Interviewer: The target is the molybdopterin synthase sulfur carrier subunit from Synergistota: MIKVLFFASIRERTMEKETEVEGAPATMEALLRLLCTRYGPDFEAEVFDGGSLSSRLIILVNGRHIAHTGGPGTPLRDGDTVAVFPLIGGG

The starting design is a 65-residue minibinder: SPPAQIARFTRAFDGIADTAKKEKDPRRKARIYRKLNEILLHYARTGSPFSQLIRNLDDLLKEVQ

Computed backbone of the complex, before any changes:
């Protein structure tokens, strides 16, 4: 079970502050693709830009930014907490 | 503890974002967003401890009320 927290404009796409994901996605990208299926194309457009992870998105796993743990390839484990939030106000 | 740190982060981030959303002065609104983004980008870039990110956000929240 992975807990995912959503902030700011991301909540507007999910309509919830948090969700739980079963099935133990192995990496951050696997988790994000599963969430895109769950929440639809407006969520996907906020998360991905041209097939790559949006540069306007910040993702933490247990408080660590994924840029320091493997980016989209960051491994995920049961019990992890993922926080997803955007840069605010266009940048 | 990680759950307590995540709760503090959530409270600070949400407080700052809500303050900026309610701010009627567009110059002050833009300044709050810019300061928030600067804190977040610095953290993402440097790999600073999560506790430092939380302290910086707490400080900004106090500044903007």
């Amino acid at each position: 079970m992975i807990k995912v927290l959503f902030f700011a404009s991301i909540r507007e796409r999910t309509m919830e502050k948090e969700t739980e994901v079963e099935g133990a996605p192995a990496t951050m990208e696997a988790l994000l693709r599963l969430l895109c299926t769950r929440y639809g194309p407006d969520f996907e457009a906020e998360v991905f830009d041209g097939g790559s992870l949006s540069s306007r998105l910040i993702i933490l796993v247990n408080g660590r930014h994924i840029a320091h743990t493997g980016g989209p390839g960051t491994p995920l484990r049961d019990g992890d907490t993922v926080a997803v939030f955007p840069l605010i106000g266009g940048g | 503890s990680p759950p307590a740190q995540i709760a503090r982060f959530t409270r600070a981030f949400d407080g700052i974002a809500d303050t900026a959303k309610k701010e009627k002065d567009p110059r002050r609104k833009a300044r709050i967003y810019r300061k928030l983004n600067e804190i977040l980008l610095h953290y993402a870039r440097t790999g600073s401890p999560f506790s430092q990110l939380i302290r910086n956000l707490d400080d900004l929240l106090k500044e903007v009320q």

Where do they meet?

Designer: The binder's first two helices cover the target's strand residues Phe7, Ile58, Leu60 and Phe85, and its loop residues Leu87 and Ile88. The target's Arg11, Gly63 and His68 supply polar contacts. All structures and binding outcomes here are computed, not measured. Each variant is built on the best design so far, the template.

Interviewer: What's threonine in place of Gly47 likely to do to binding?

Designer: Likely nothing, so the template stays. This loop position loses its backbone hydrogen bond to the target's His68, but the binder's Thr46 picks one up, which may compensate.

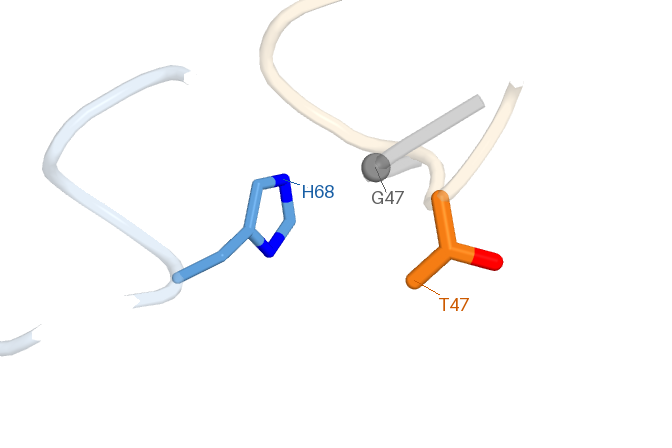
Threonine in place of Gly47 near the target's His68, with the old residue gray, the new orange and the target blue. Throughout, dashed lines are the polar contacts of just the one model drawn; a bond that most other predictions lack is treated as absent in the text.

Interviewer: With tyrosine in place of Phe13, leucine in place of Asp14 and lysine in place of Tyr43, how does binding compare?

Designer: It's predicted to be worse. The original residues touch the target's Phe7, Arg11 and Leu60, respectively. The variant can't be placed reliably, so no single mutation takes the blame.

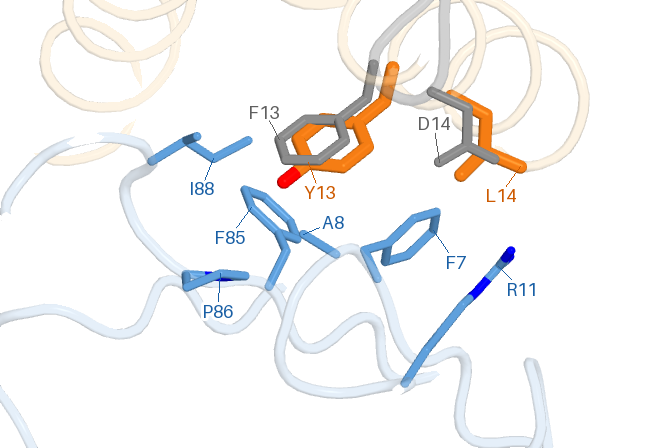
Tyrosine in place of Phe13 and leucine in place of Asp14, near the target's Phe7 and Arg11.

Interviewer: Should I expect histidine in place of Tyr43 to boost binding?

Designer: Yes, a large boost is likely, and this becomes the template. On helix 2, histidine keeps tyrosine's hydrogen bond to the target's Gly63 backbone, while packing against Leu60 drops away. Perhaps the smaller ring fits better beside that loop; the contacts alone don't explain the gain.

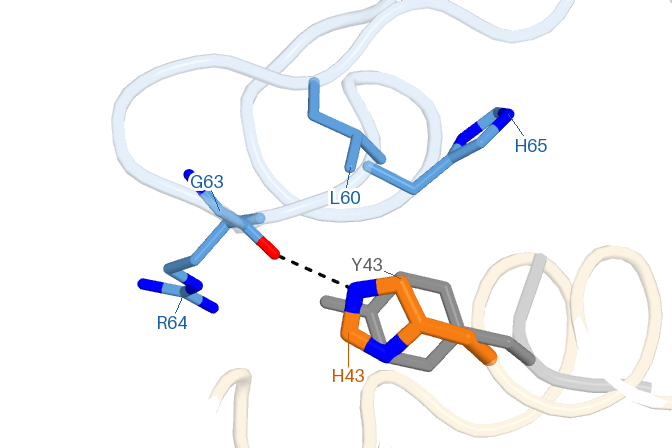
Histidine in place of Tyr43, near the target's Leu60 and Gly63.

Interviewer: Do valine in place of Leu41 and tryptophan in place of His43 do anything to binding?

Designer: Yes, they greatly weaken predicted binding. Valine still touches the target's Leu87. Tryptophan lies against Leu60 and His65 but forfeits the Gly63 hydrogen bond, and the binder's Gly47 loses its bond to His68. I suspect the bulky ring, though it isn't isolated.

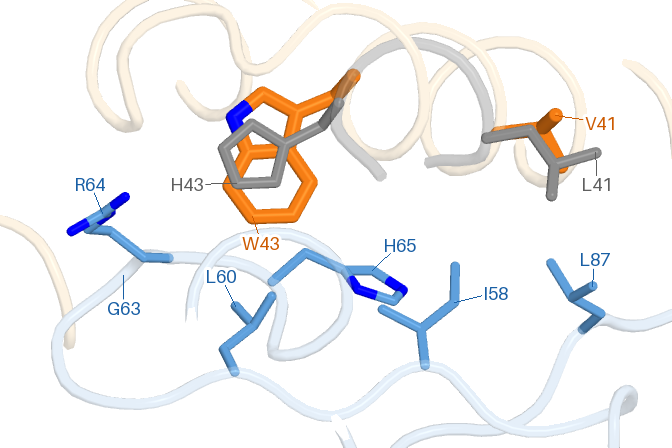
Tryptophan in place of His43 and valine in place of Leu41, near the target's Leu60, His65 and Leu87.

Interviewer: What are histidine in place of Phe13 and leucine in place of Asn37 likely to do?

Designer: Likely diminish binding sharply, with no dependable bound structure. Histidine brings polarity to the target's Phe7, Phe85 and Ile88 patch, and leucine's side chain can't reproduce asparagine's hydrogen bond to the Ile88 backbone. Either could matter.

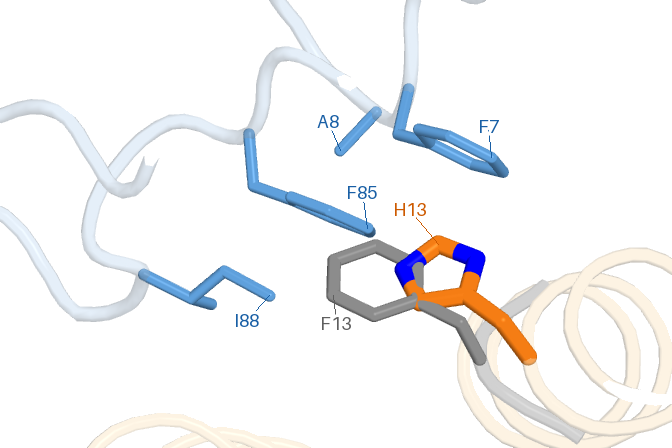
Histidine in place of Phe13, near the target's Phe7, Phe85 and Ile88.

Interviewer: With histidine in place of Ala44, how does the binder compare with the template?

Designer: It's predicted to bind far worse. This helix 2 position keeps its contacts with the target's His65 and His68, even adding a hydrogen bond to His65. That doesn't explain the loss, though crowding might.

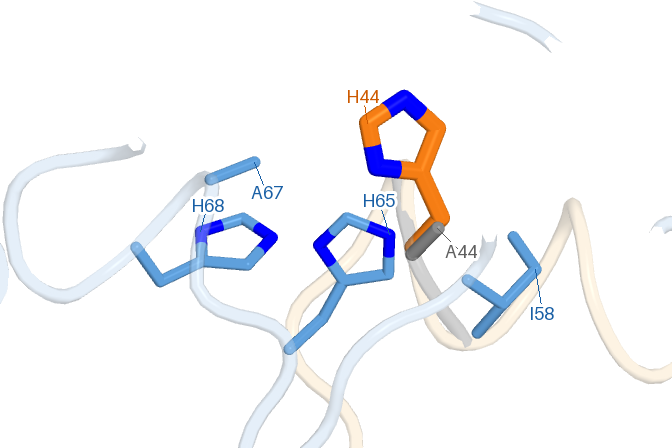
Histidine in place of Ala44, near the target's His65 and His68.

Interviewer: Should I expect a boost from tyrosine in place of Phe13 alone?

Designer: No, expect no change. This helix 1 ring still sits against the target's Phe7, Phe85 and Ile88, and a new hydrogen bond to the Pro86 backbone brings no evident benefit.

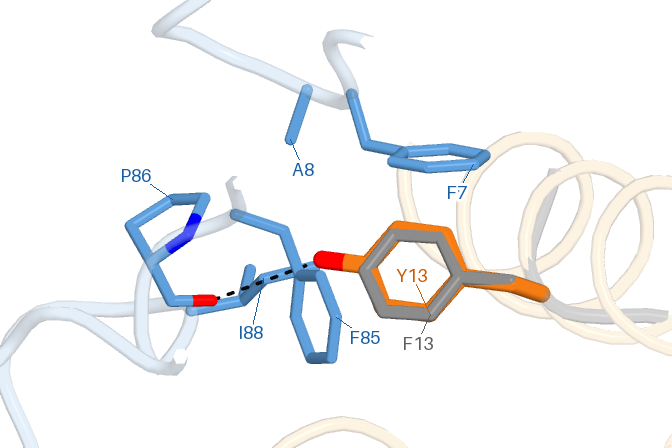
Tyrosine in place of Phe13, near the target's Phe85 and Pro86.

Interviewer: Do valine in place of Phe13, isoleucine in place of Asn37 and serine in place of His43 affect binding?

Designer: Yes, they're predicted to weaken it severely, leaving the binder's placement uncertain. Removing an aromatic ring and both side chains that bond to the target's Ile88 and Gly63 backbones plausibly costs too many anchors.

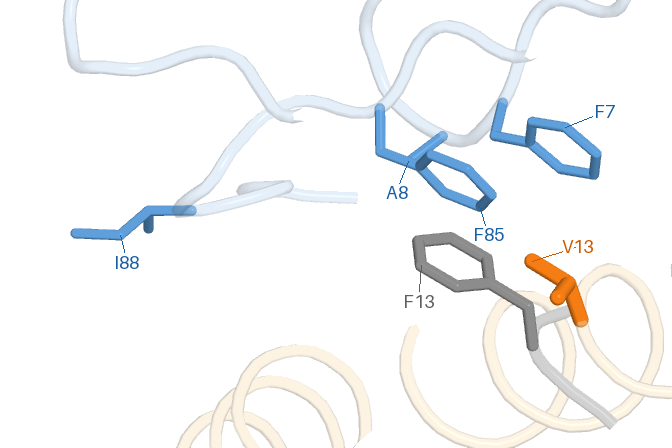
Valine in place of Phe13, near the target's Phe7 and Phe85.

Interviewer: What's leucine in place of both Pro2 and Phe9 likely to do?

Designer: Likely enhance binding, and both helix 1 mutations enter the template. Leu2 reaches the target's Asn62, where proline had no steady partner. Leu9 keeps the contact with Phe85 but gives up Phe7 and Leu60. Either mutation could be responsible.

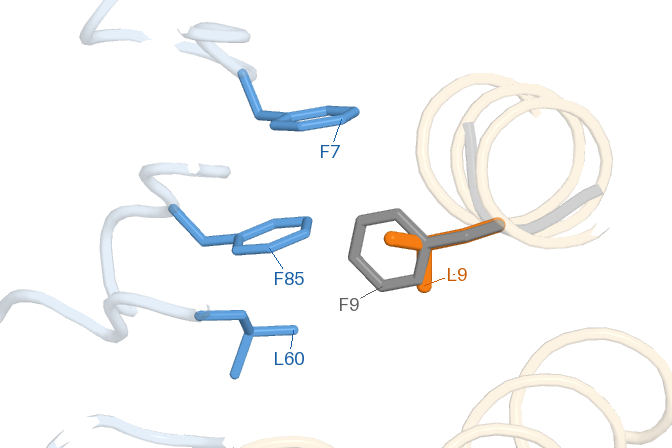
Leucine in place of Phe9, near the target's Phe7, Leu60 and Phe85.

Interviewer: With lysine in place of Tyr33, how does binding compare?

Designer: It's predicted to be comparable. Both residues lean from helix 2 onto the target's Ile88, so lysine's carbon chain may substitute for the ring.

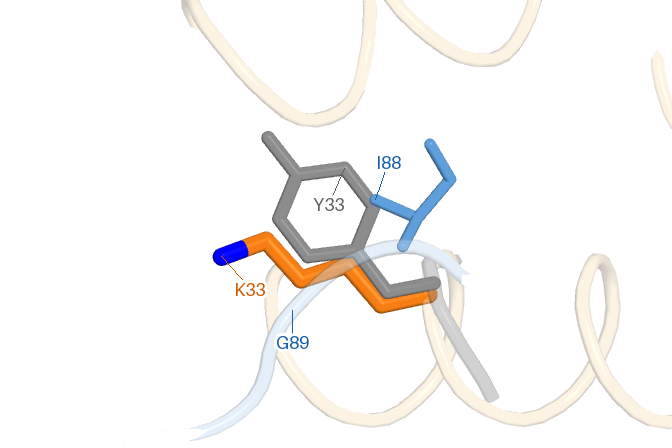
Lysine in place of Tyr33, near the target's Ile88.

Interviewer: Should I expect a boost from arginine in place of Asp14, tryptophan in place of His43 and asparagine in place of Phe50?

Designer: No, expect a steep decline, with no trustworthy arrangement to inspect. Arginine could repel the target's Arg11, aspartate's salt bridge partner, while the other mutations replace two residues that contact Gly63.

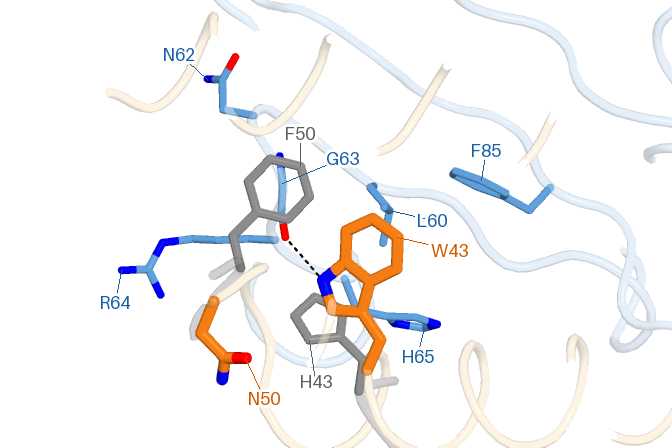
Tryptophan in place of His43 and asparagine in place of Phe50, near the target's Leu60 and Gly63.

Interviewer: Do serine in place of Thr10 and glutamate in place of both Tyr33 and Thr46 do anything?

Designer: Not really, they're neutral in the predictions. Ser10 still meets the target's Phe7, Glu33 still meets Ile88, and position 46 only grazes His68 either way.

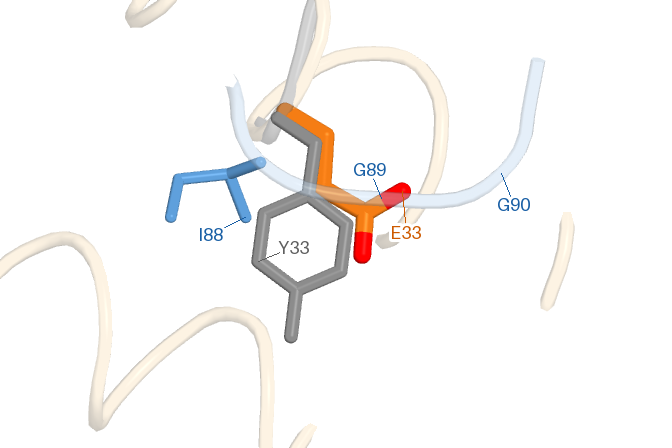
Glutamate in place of Tyr33, near the target's Ile88 and Gly89.

Interviewer: What are phenylalanine in place of Leu9, serine in place of Thr10 and tyrosine in place of Phe13 likely to do?

Designer: Likely diminish binding. Phe9 regains the target's Phe7 and Leu60, Ser10 retains Phe7, and Tyr13 bonds to Pro86 but leaves Ala8. The latter two mutations also appear in neutral variants, which hints that position 9 prefers leucine despite its narrower contacts.

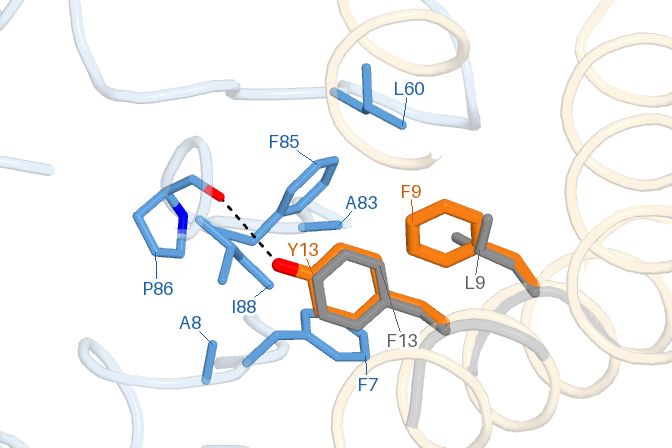
Tyrosine in place of Phe13 and phenylalanine in place of Leu9, near the target's Phe7, Leu60 and Phe85.

Interviewer: With histidine in place of Ala44 on this template, how does binding compare?

Designer: It's predicted to be worse. The extra hydrogen bond to the target's His65 appears again without helping, suggesting that a small side chain suits this spot.

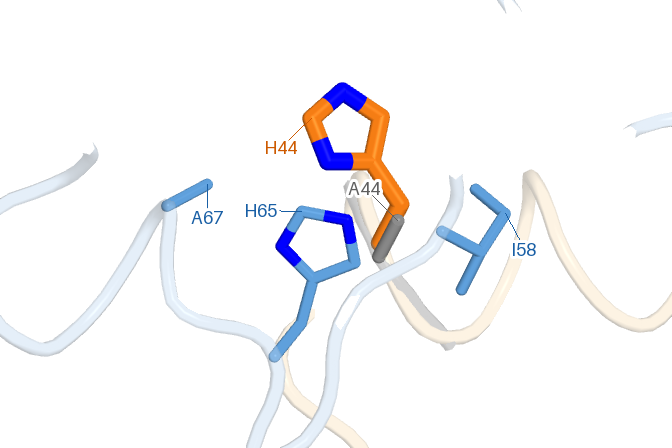
Histidine in place of Ala44, near the target's Ile58 and His65.

Interviewer: Should I expect proline in place of Asp14 and methionine in place of Tyr33 to boost binding?

Designer: No, expect a decline. Methionine maintains contact with the target's Ile88. Proline trades the Arg11 salt bridge for contact with Phe7 and may distort helix 1, making it the likelier cause.

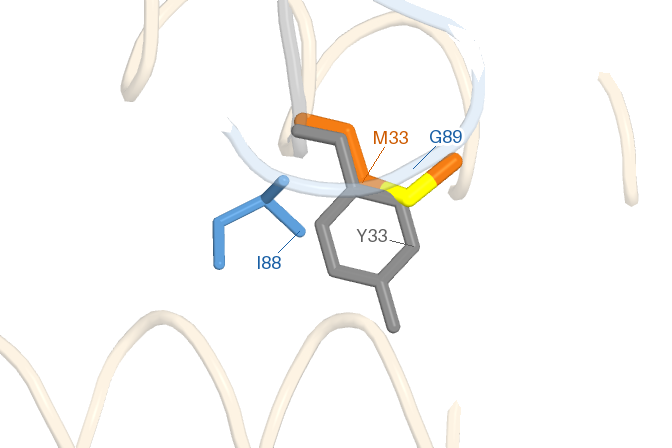
Methionine in place of Tyr33, near the target's Ile88.

Interviewer: Does valine in place of Leu41 do anything by itself?

Designer: Not really, predicted binding holds. The shorter side chain still reaches the target's Leu87 from helix 2. That points toward tryptophan as the problem in their earlier pairing.

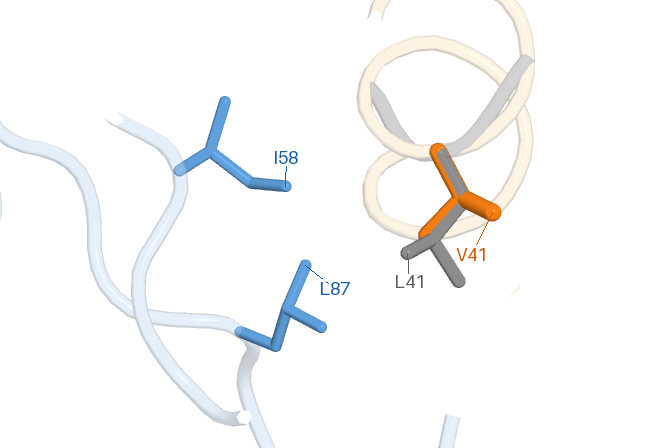
Valine in place of Leu41, near the target's Ile58 and Leu87.

Interviewer: What's glutamine in place of Leu2 likely to do?

Designer: Likely nothing. Glutamine stays against the target's Asn62 and adds a hydrogen bond, while the binder's Phe13 loses touch with Ile88. Leucine remains in the template.

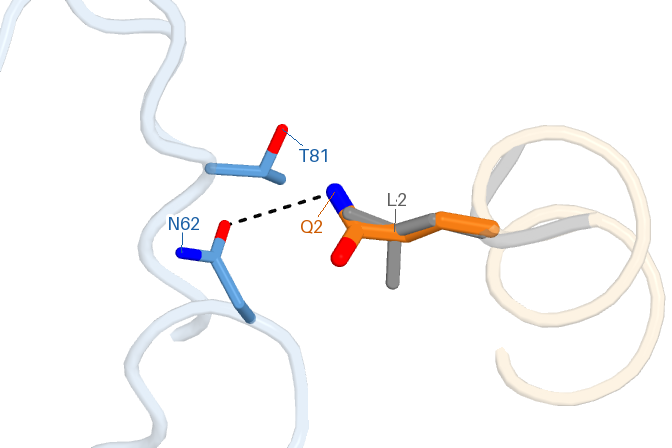
Glutamine in place of Leu2, near the target's Asn62 and Thr81.

Interviewer: With tyrosine in place of Phe13, glutamine in place of Tyr33 and methionine in place of Leu40, how does binding compare?

Designer: It's predicted to be better, and all three are kept. Tyr13 holds the target's Phe7 and Phe85 but releases Ala8 and Ile88, while Gln33 stays on Ile88. On helix 2, Met40 settles against Ile58 and Phe85, which leucine only brushed. The binder's Leu36 and Leu41 also gain contacts with Ile88 and Ile58, respectively. Methionine's reach may help, but its contribution isn't isolated.

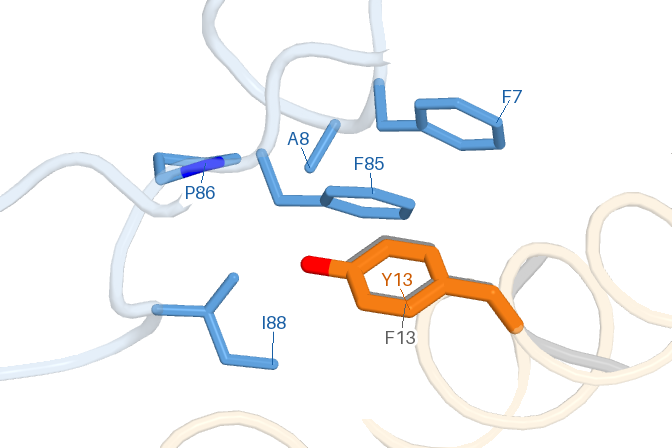
Tyrosine in place of Phe13, near the target's Phe7 and Phe85.

Interviewer: Which design is best overall?

Designer: That one, predicted to bind far better than the start: SLPAQIARLTRAYDGIADTAKKEKDPRRKARIQRKLNEIMLHHARTGSPFSQLIRNLDDLLKEVQ

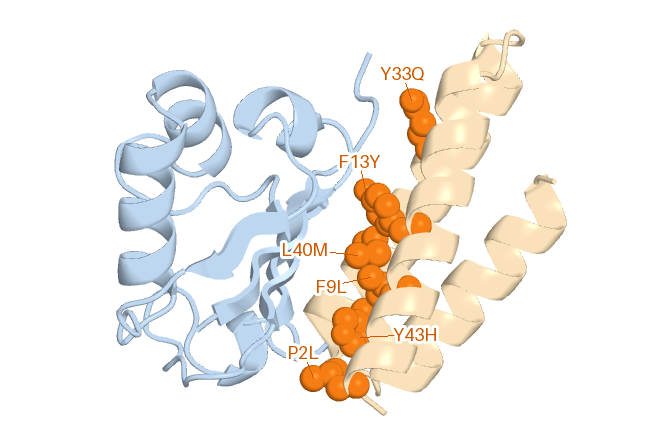
The final complex, with the target pale blue, the binder pale orange and side chains that differ from the start as orange spheres.

Interviewer: So what does this target want from a binder?

Designer: The predictions favor a nonpolar face over the target's Phe7, Ile58 and Phe85: phenylalanine or tyrosine at binder position 13, with Leu9 and Met40, each favored as part of a combination. Around it, they favor polar anchors: His43 for the target's Gly63 backbone and, less certainly, Asn37 for the Ile88 backbone and Asp14 for Arg11.

Binder position 33 accepts varied long side chains, 2 takes leucine or glutamine, and 41 leucine or valine. The predictions favor keeping alanine over histidine at 44, and avoiding tryptophan at 43 or combinations that strip away the anchors. An added hydrogen bond alone doesn't ensure better predicted binding.